Side-chain replacements in an antibody Fv designed against ferredoxin

Target, ferredoxin (residues unprefixed): MANVENRVSENVEGEYYVDDQCIACGVCVGEAPDNFEMSGDYAYVFKQPENEDEREACESALNACPVDAIGNDG

Starting Fv (heavy chain H: and light chain L:, each numbered sequentially): VH: EVQLVQSGAEVKKPGSSVKVSCKASGYTSTRYRIHWVRQAPGQSLEWIGYIRNDGVLIDYNQKFKNRATLTVDNPTNTAYMELSSLRSEDTAFYYCVNLRKSGNYWGQGTLVTVSS VL: DIQLTQSPSTLSASVGDRVTITCRASESISIYGVDTLTWFQQKPGKAPKLLMYAASKLGSGVPSRFSGSGSGTEFTLTISSLQPDDFATYYCQQIYYSRFSFGQGTKVEVK

Modelled complex:
């Protein structure tokens, strides 16, 4: 999991978050467009998953992140 | 500081196998992926594959899929790359690599020489 | 998998020259407007060092004479005024969905 201590400030509170290792590749937005969006230099969680489909998408985003900047221990 | 420390150089005969280790230290996160890359003398870099430190995600370059095996020992933060059925063209420096925002962290390299 | 082709393979230049290296991808490496292209410098006997990431962003501690441009399938690394420390081999790399590909390299030699 990513480092909770280094999460970007735009994340809404909850299980999923993006930390400061994000390289702005956009993959997580592609995997979970209902939960992640770009803030120019990095992605962040704008909505925590509200159903099983969104949760599966968030897990896919976590697994697809090339720098492992997405955590689910928030 | 993230550090990747690899096992020492190896001299192998054609047809044998080699297993290179990569010990990771300095990580504050519980998830990271280790890529394996090689470079034969005077040649370009070749990607072999990656494994996440929990062993759950593994992917290979198709060229190596039948001969390379990537594994991890999570308790020791050590990744392994095994290459079987060695031939002379497998002579190369083998690197473990972790991709980070501040740049890639590279192991020091392990020279594997395949000669009869 | 995505193939990267660099040109030229070898380039002879003098200190002070403007140097341009190109990297062409066999298919687009853009994800939501972000190009997943990295540039590395490698000197003999040493591991590669990061120069550029996301096609155009400068790596930490990298001199500003290095710049990157391009999008989609065609990318360029430029050294605005070549310095003695810049004689090296340069590689482009893509990290599209964590599958690395490398260009064959461009060796920049002293003229």
């Amino acid at each position: 999991m990513a480092n909770v201590e280094n999460r970007v400030s735009e994340n809404v509170e909850g299980e999923y978050y993006v930390d400061d290792q994000c390289i702005a590749c956009g993959v997580c937005v592609g995997e979970a467009p209902d939960n992640f969006e770009m803030s120019g230099d990095y992605a962040y969680v704008f909505k925590q998953p509200e159903n099983e489909d969104e949760r599966e998408a968030c897990e896919s985003a976590l697994n697809a992140c090339p720098v492992d900047a997405i955590g689910n221990d928030g | 500081e993230v550090q990747l420390v690899q096992s020492g150089a190896e001299v192998k005969k054609p047809g044998s196998s080699v297993k290179v280790s990569c010990k990771a230290s300095g990580y504050t996160s519980t998830r990271y992926r280790i890529h394996w890359v090689r470079q034969a003398p005077g040649q370009s870099l070749e990607w072999i594959g990656y494994i996440r430190n929990d062993g759950v995600l593994i992917d290979y370059n198709q060229k190596f899929k039948n001969r390379a095996t990537l594994t991890v020992d999570n308790p020791t933060n050590t990744a392994y790359m095994e290459l079987s059925s060695l031939r002379s063209e497998d002579t190369a420096f083998y690197y473990c690599v972790n991709l980070r925002k501040s740049g890639n962290y590279w192991g020091q390299g392990t020279l594997v020489t395949v000669s009869s | 998998d995505i193939q990267l082709t660099q040109s030229p393979s070898t380039l002879s230049a003098s200190v002070g020259d403007r140097v341009t290296i190109t990297c062409r991808a066999s298919e687009s490496i853009s994800i939501y407007g972000v190009d997943t292209l990295t540039w590395f410098q490698q000197k003999p006997g040493k591991a590669p060092k990061l120069l550029m990431y996301a096609a155009s962003k400068l790596g930490s501690g990298v001199p500003s004479r290095f710049s990157g441009s391009g999008s989609g399938t065609e990318f360029t690394l430029t050294i605005s005024s070549l310095q003695p420390d810049d004689f090296a081999t340069y590689y482009c790399q893509q990290i599209y969905y964590s599958r690395f590909s490398f260009g064959q390299g461009t060796k920049v030699e002293v003229k």

Every structure and binding outcome described here was computed rather than measured.

The first variant changed R to K at position H:52, R to G at H:100 and V to R at L:34. Originally, H:R52 hydrogen-bonded to N63 and H:R100 to Q21, while L:V34 lay against A24 and C25. Predicted affinity showed no real departure from the starting design, which remained the incumbent. H:K52 formed a salt bridge with D68 and L:R34 additionally reached M38 and the G40 backbone, but Q21 lost its hydrogen bonds to H:100 and H:101. Gains and losses may have cancelled.

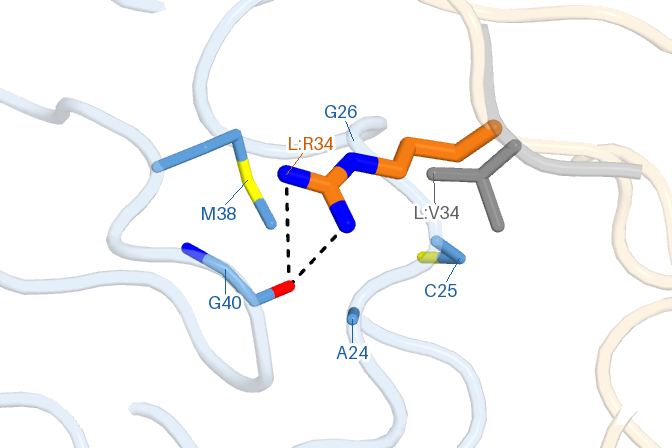
V to R at L:34 near A24, C25, M38 and G40, with the old side chain gray, the new one orange and target residues blue. Here and below, any dashes link polar atoms that lie close in one sampled model; the description keeps to bonds found in a majority of the models.

Next, V to Q at position L:34 was tested alone, replacing the valine beside A24 and C25. Modelled binding improved, and this variant became the incumbent. Glutamine kept both contacts and added G26 and M38, while L:T36 settled against C25. The longer, uncharged side chain probably covered surface that valine could not reach.

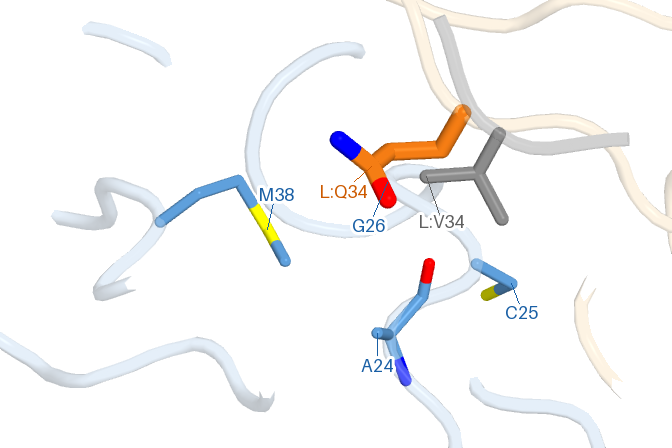
V to Q at L:34, with A24, C25, G26 and M38.

Y to S at position H:32, I to L at L:31 and I to V at L:95 were then combined. The tyrosine had grazed D68, L:I31 had rested on G26 and V27, and L:I95 on P66. Next to the incumbent, this variant was predicted to bind far worse. Both light-chain positions kept their partners and the serine still grazed the target, so the contacts did not explain the loss.

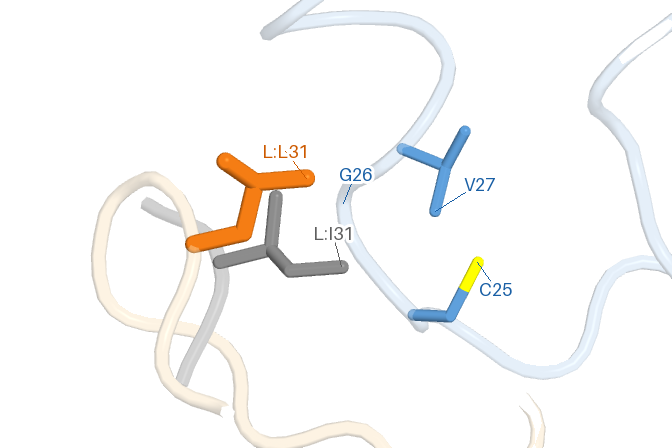
I to L at L:31, with C25, G26 and V27.

Y to H at position L:32 altered a ring lying against the helical residues V29 and G30. Computed target engagement was comparable to that of the incumbent, which was retained. Histidine kept only G30, and L:Q34 lost G26, suggesting that a smaller ring sufficed here.

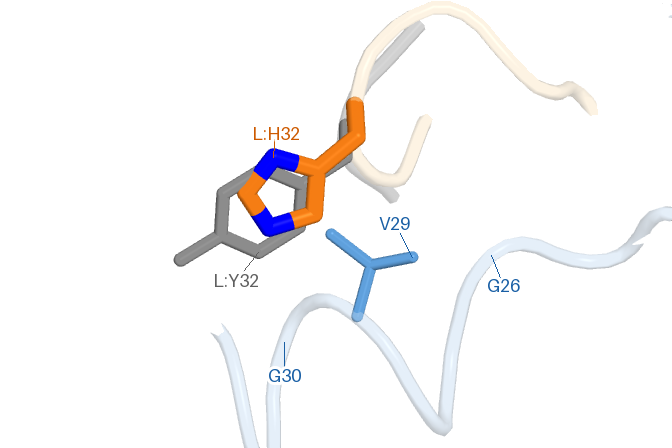
Y to H at L:32, with G26, V29 and G30.

Another variant carried R to T at position H:33, L to I at H:99 and I to S at L:31. H:R33 had hydrogen-bonded to the N63 and C65 backbones and held D68 through a salt bridge and its own backbone; H:L99 had touched V67, and L:I31 both G26 and V27. Predicted affinity declined sharply from the incumbent. The complex could not be modelled reliably, leaving the new contacts unknown. Losing the arginine's charge and reach was a plausible cause, though not an isolated one.

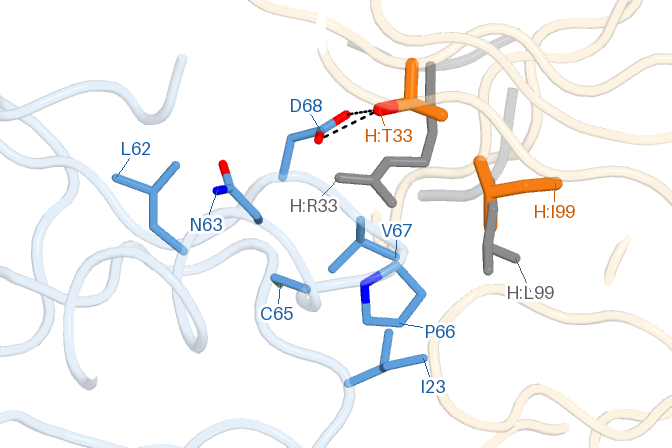
R to T at H:33 and L to I at H:99, with N63, C65, V67 and D68.

K to R at position H:101 was combined with I to Y at L:31 and D to N at L:35. The lysine had contacted Q21 and I23, the isoleucine G26 and V27, and the aspartate nothing consistently. Modelled binding improved, and all three replacements were carried forward. H:R101 kept the lysine's contacts, reached Y42 and hydrogen-bonded to the C22 and D41 backbones. L:Y31 only brushed the target and L:N35 had no stable partner, while L:I95 gained I23 and L:Y96 gained V27. Arginine's branched head, which can donate hydrogen bonds to several carbonyls, may have contributed, but its share could not be separated.

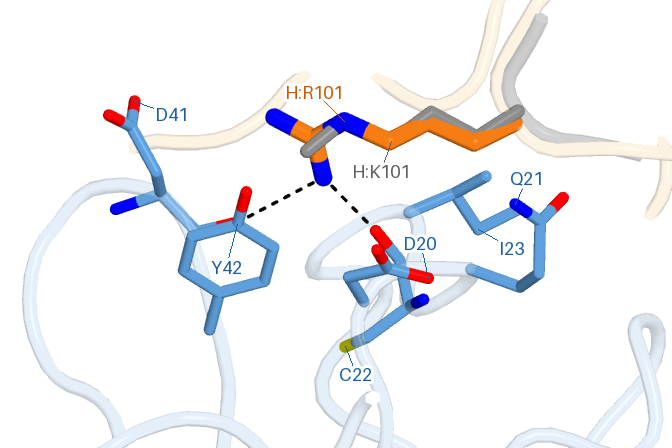
K to R at H:101, with Q21, C22, I23, D41 and Y42.

Y to P at position L:96 replaced a ring that now rested on V27. This variant was expected to bind worse than the incumbent. Proline made no lasting contact, although L:Y31 closed onto G26 and V27. Either the missing ring or proline's constraint on the loop backbone could have been responsible.

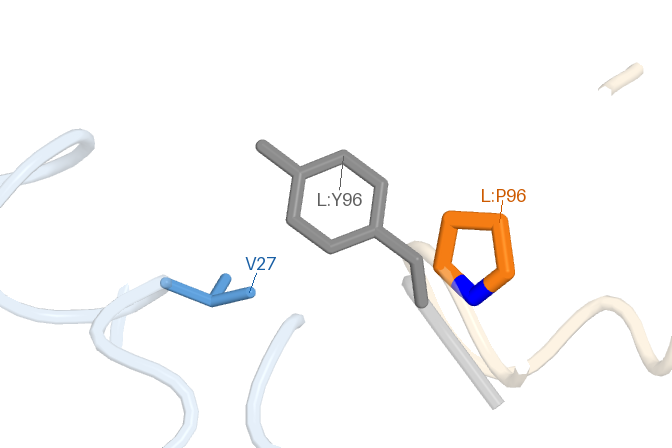
Y to P at L:96, with V27.

R to N at position H:52, R to Y at H:101 and Y to F at L:97 followed. The outgoing side chains had hydrogen-bonded, respectively, to N63, to the C22 and D41 backbones, and to E31. Computed engagement was greatly reduced relative to the incumbent. No dependable bound structure emerged; disturbing three polar attachments at once may have been too much.

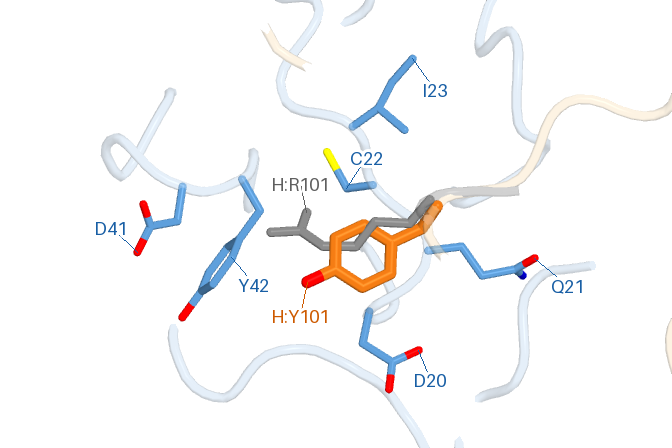
R to Y at H:101, with Q21, C22, D41 and Y42.

Y to S at position L:97 changed only the tyrosine that lay against V27, E31 and A64 and hydrogen-bonded to E31. Predicted affinity declined from the incumbent. Serine held none of these contacts: although it also bears a hydroxyl, it was presumably too short to span the gap.

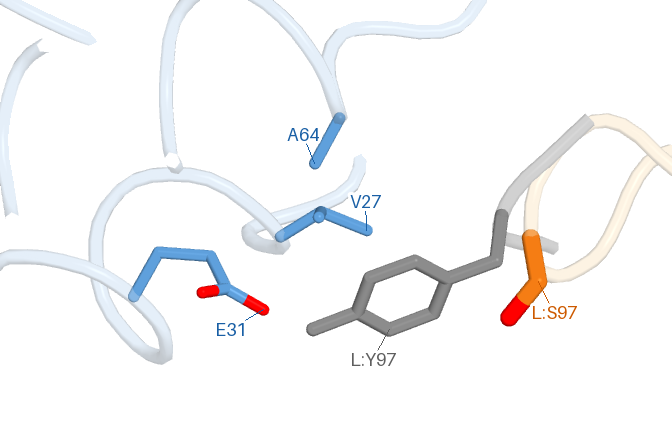
Y to S at L:97, with V27, E31 and A64.

The next variant combined T to V at position H:28, R to K at H:31 and R to Y at H:101. H:T28 had skimmed N3, H:R31 had touched M1, and H:R101 had bridged C22 and D41. Modelled binding deteriorated markedly against the incumbent. H:K31 still met M1 and H:Y101 kept Q21 and I23, but the links to C22, D41 and Y42 disappeared, as did backbone hydrogen bonds from H:T30 to M1 and H:R33 to D68. Tyrosine probably could not reproduce arginine's bridge, though the other replacements may also have mattered.

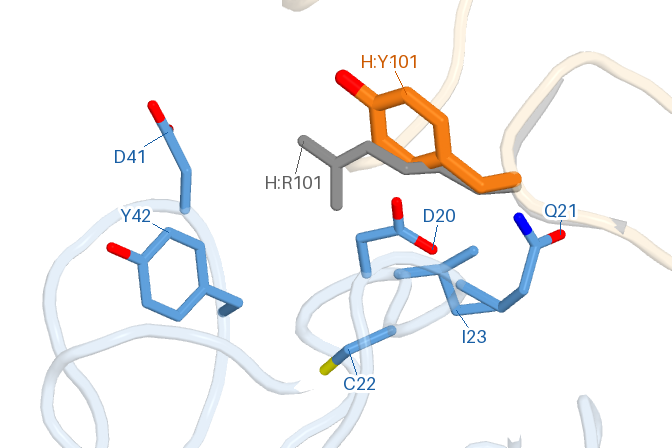
R to Y at H:101, with Q21, C22, I23, D41 and Y42.

N to D at position H:104, A to V at L:55 and F to L at L:100 all involved residues without persistent target contact. The variant was predicted to bind better than the incumbent and succeeded it. The new residues likewise lacked stable partners. Elsewhere, L:Y31 gained G26 and V27, L:I95 exchanged I23 for P66, and some contacts with M1 and A2 lapsed. An indirect adjustment of the loops was possible, but the contacts gave no clear explanation.

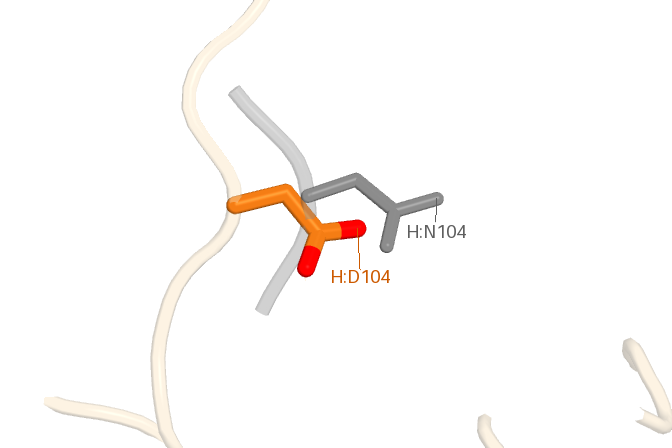
N to D at H:104, with no target residue near enough to be drawn.

S to Q at position H:29, R to K at H:100 and Y to A at L:31 came next. The serine had grazed M1, the arginine had hydrogen-bonded to Q21, and the tyrosine had covered G26 and V27. Computed engagement fell far below that of the incumbent. H:Q29 bonded to the V67 and D68 backbones, but H:K100 scarcely reached Q21, H:R101 lost its backbone bond to Q21, and L:A31 merely brushed C25. These losses apparently outweighed the new bonds. Since the first variant had tolerated similar losses at Q21, those alone might not account for the drop.

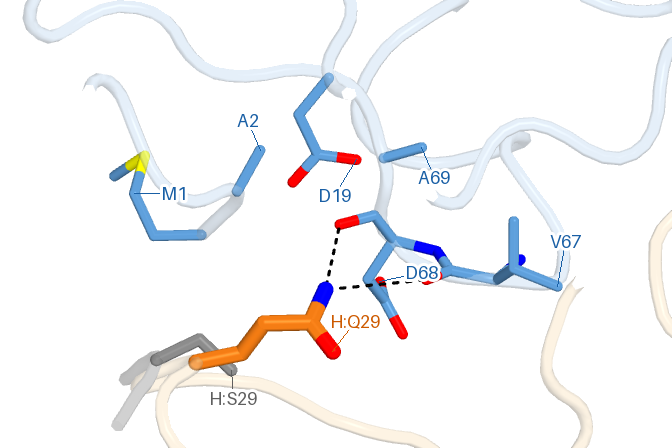
S to Q at H:29, with M1, V67 and D68.

Three arginines were then exchanged: R to Y at position H:31, R to H at H:33 and R to L at H:101. The first had touched M1, the second N63, C65 and D68, and the third Q21, C22, D41 and Y42. Predicted affinity showed a steep decline from the incumbent. H:Y31 added L62, H:H33 hydrogen-bonded to D68, and H:L101 lay against Q21 and I23. However, the D68 salt bridge and the bonds to the N63, C65, C22 and D41 backbones were gone. Shorter, largely neutral side chains probably suited this acidic target less well.

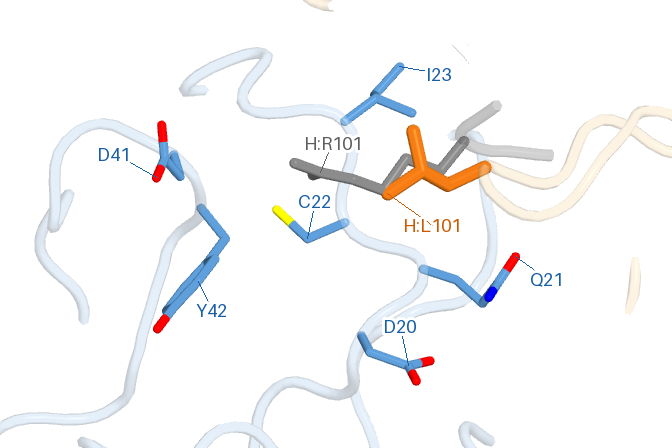
R to L at H:101, with Q21, C22, I23, D41 and Y42.

S to E at position H:29 placed a negative charge where serine had lightly touched M1. Modelled binding persisted essentially unchanged, and the incumbent stood. Glutamate was equally marginal to the interface, which likely explained the tolerance.

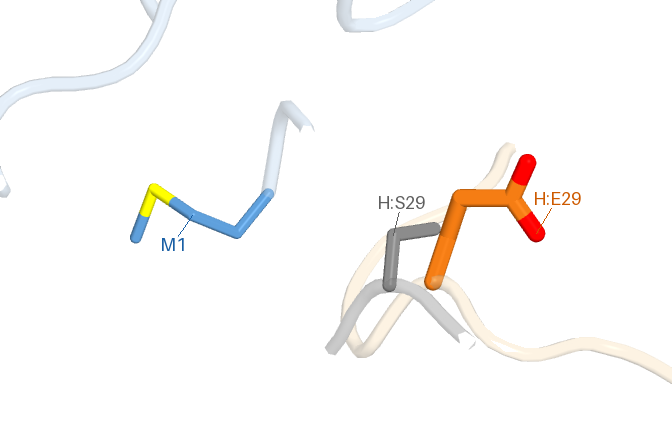
S to E at H:29, with M1.

S to W at position H:29 was joined by R to Y at H:52 and Y to F at L:97. H:S29 had grazed M1, H:R52 had bonded to N63, and L:Y97 had engaged V27, E31 and A64. Next to the incumbent, the variant was expected to bind far worse. H:W29 stayed peripheral and H:Y52 hydrogen-bonded to D68 and the N63 backbone, but L:F97 kept only V27 and H:R33 fitted less closely against D68. Losing the hydroxyl that bonded to E31 may have mattered, as may losing the charge at H:52.

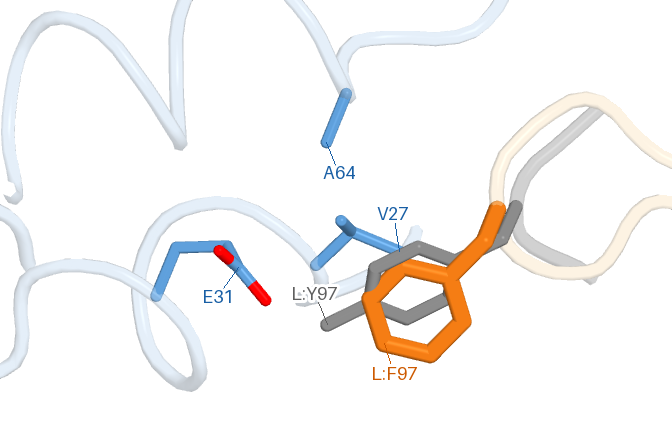
Y to F at L:97, with V27, E31 and A64.

G to K at position H:103 added a long side chain where glycine had made no sustained contact. Computed engagement was comparable to that of the incumbent, which was kept. Lysine found no regular partner either, suggesting that positive charge helped little without one.

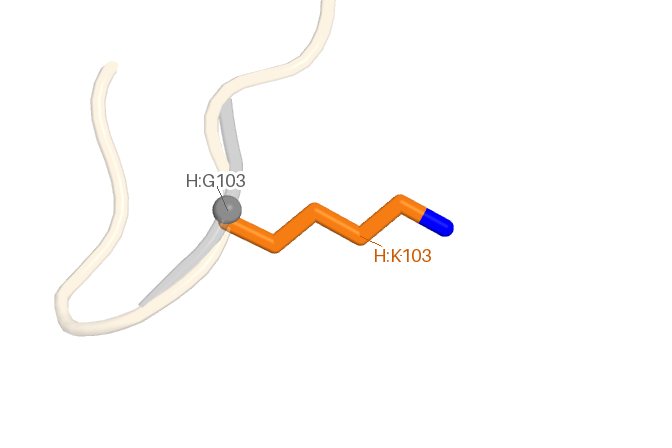
G to K at H:103, with no target residue close enough to show.

The best design overall was predicted to bind far better than the start, with a confidently modelled interface. It carried K to R at H:101, N to D at H:104, I to Y at L:31, V to Q at L:34, D to N at L:35, A to V at L:55 and F to L at L:100.

Final Fv: VH: EVQLVQSGAEVKKPGSSVKVSCKASGYTSTRYRIHWVRQAPGQSLEWIGYIRNDGVLIDYNQKFKNRATLTVDNPTNTAYMELSSLRSEDTAFYYCVNLRRSGDYWGQGTLVTVSS VL: DIQLTQSPSTLSASVGDRVTITCRASESISYYGQNTLTWFQQKPGKAPKLLMYAVSKLGSGVPSRFSGSGSGTEFTLTISSLQPDDFATYYCQQIYYSRLSFGQGTKVEVK

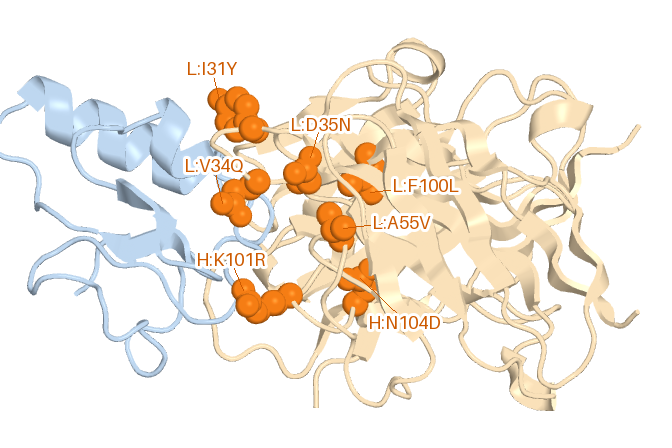
The final complex, with ferredoxin pale blue, the Fv pale orange and side chains differing from the start as orange spheres.

The predictions favored long hydrogen-bond donors facing ferredoxin's acidic residues and exposed backbone: arginine at H:33 for N63, C65 and D68, and at H:101 for C22 and D41, although both were changed only in combinations. H:R52, H:R100 and L:K57 added polar contacts with N63, Q21 and D41, respectively. Single replacements favored glutamine over valine at L:34, reaching M38, tyrosine over serine at L:97, reaching E31, and tyrosine over proline at L:96. Rings at L:31 and L:32 covered the stretch around V27 and G30, with histidine tolerated at L:32, while H:29 and H:103 accepted charges without benefit. The predictions argued against shortening the central arginines, stripping L:Y97 of its ring or hydroxyl, and trading established contacts for new ones at the rim.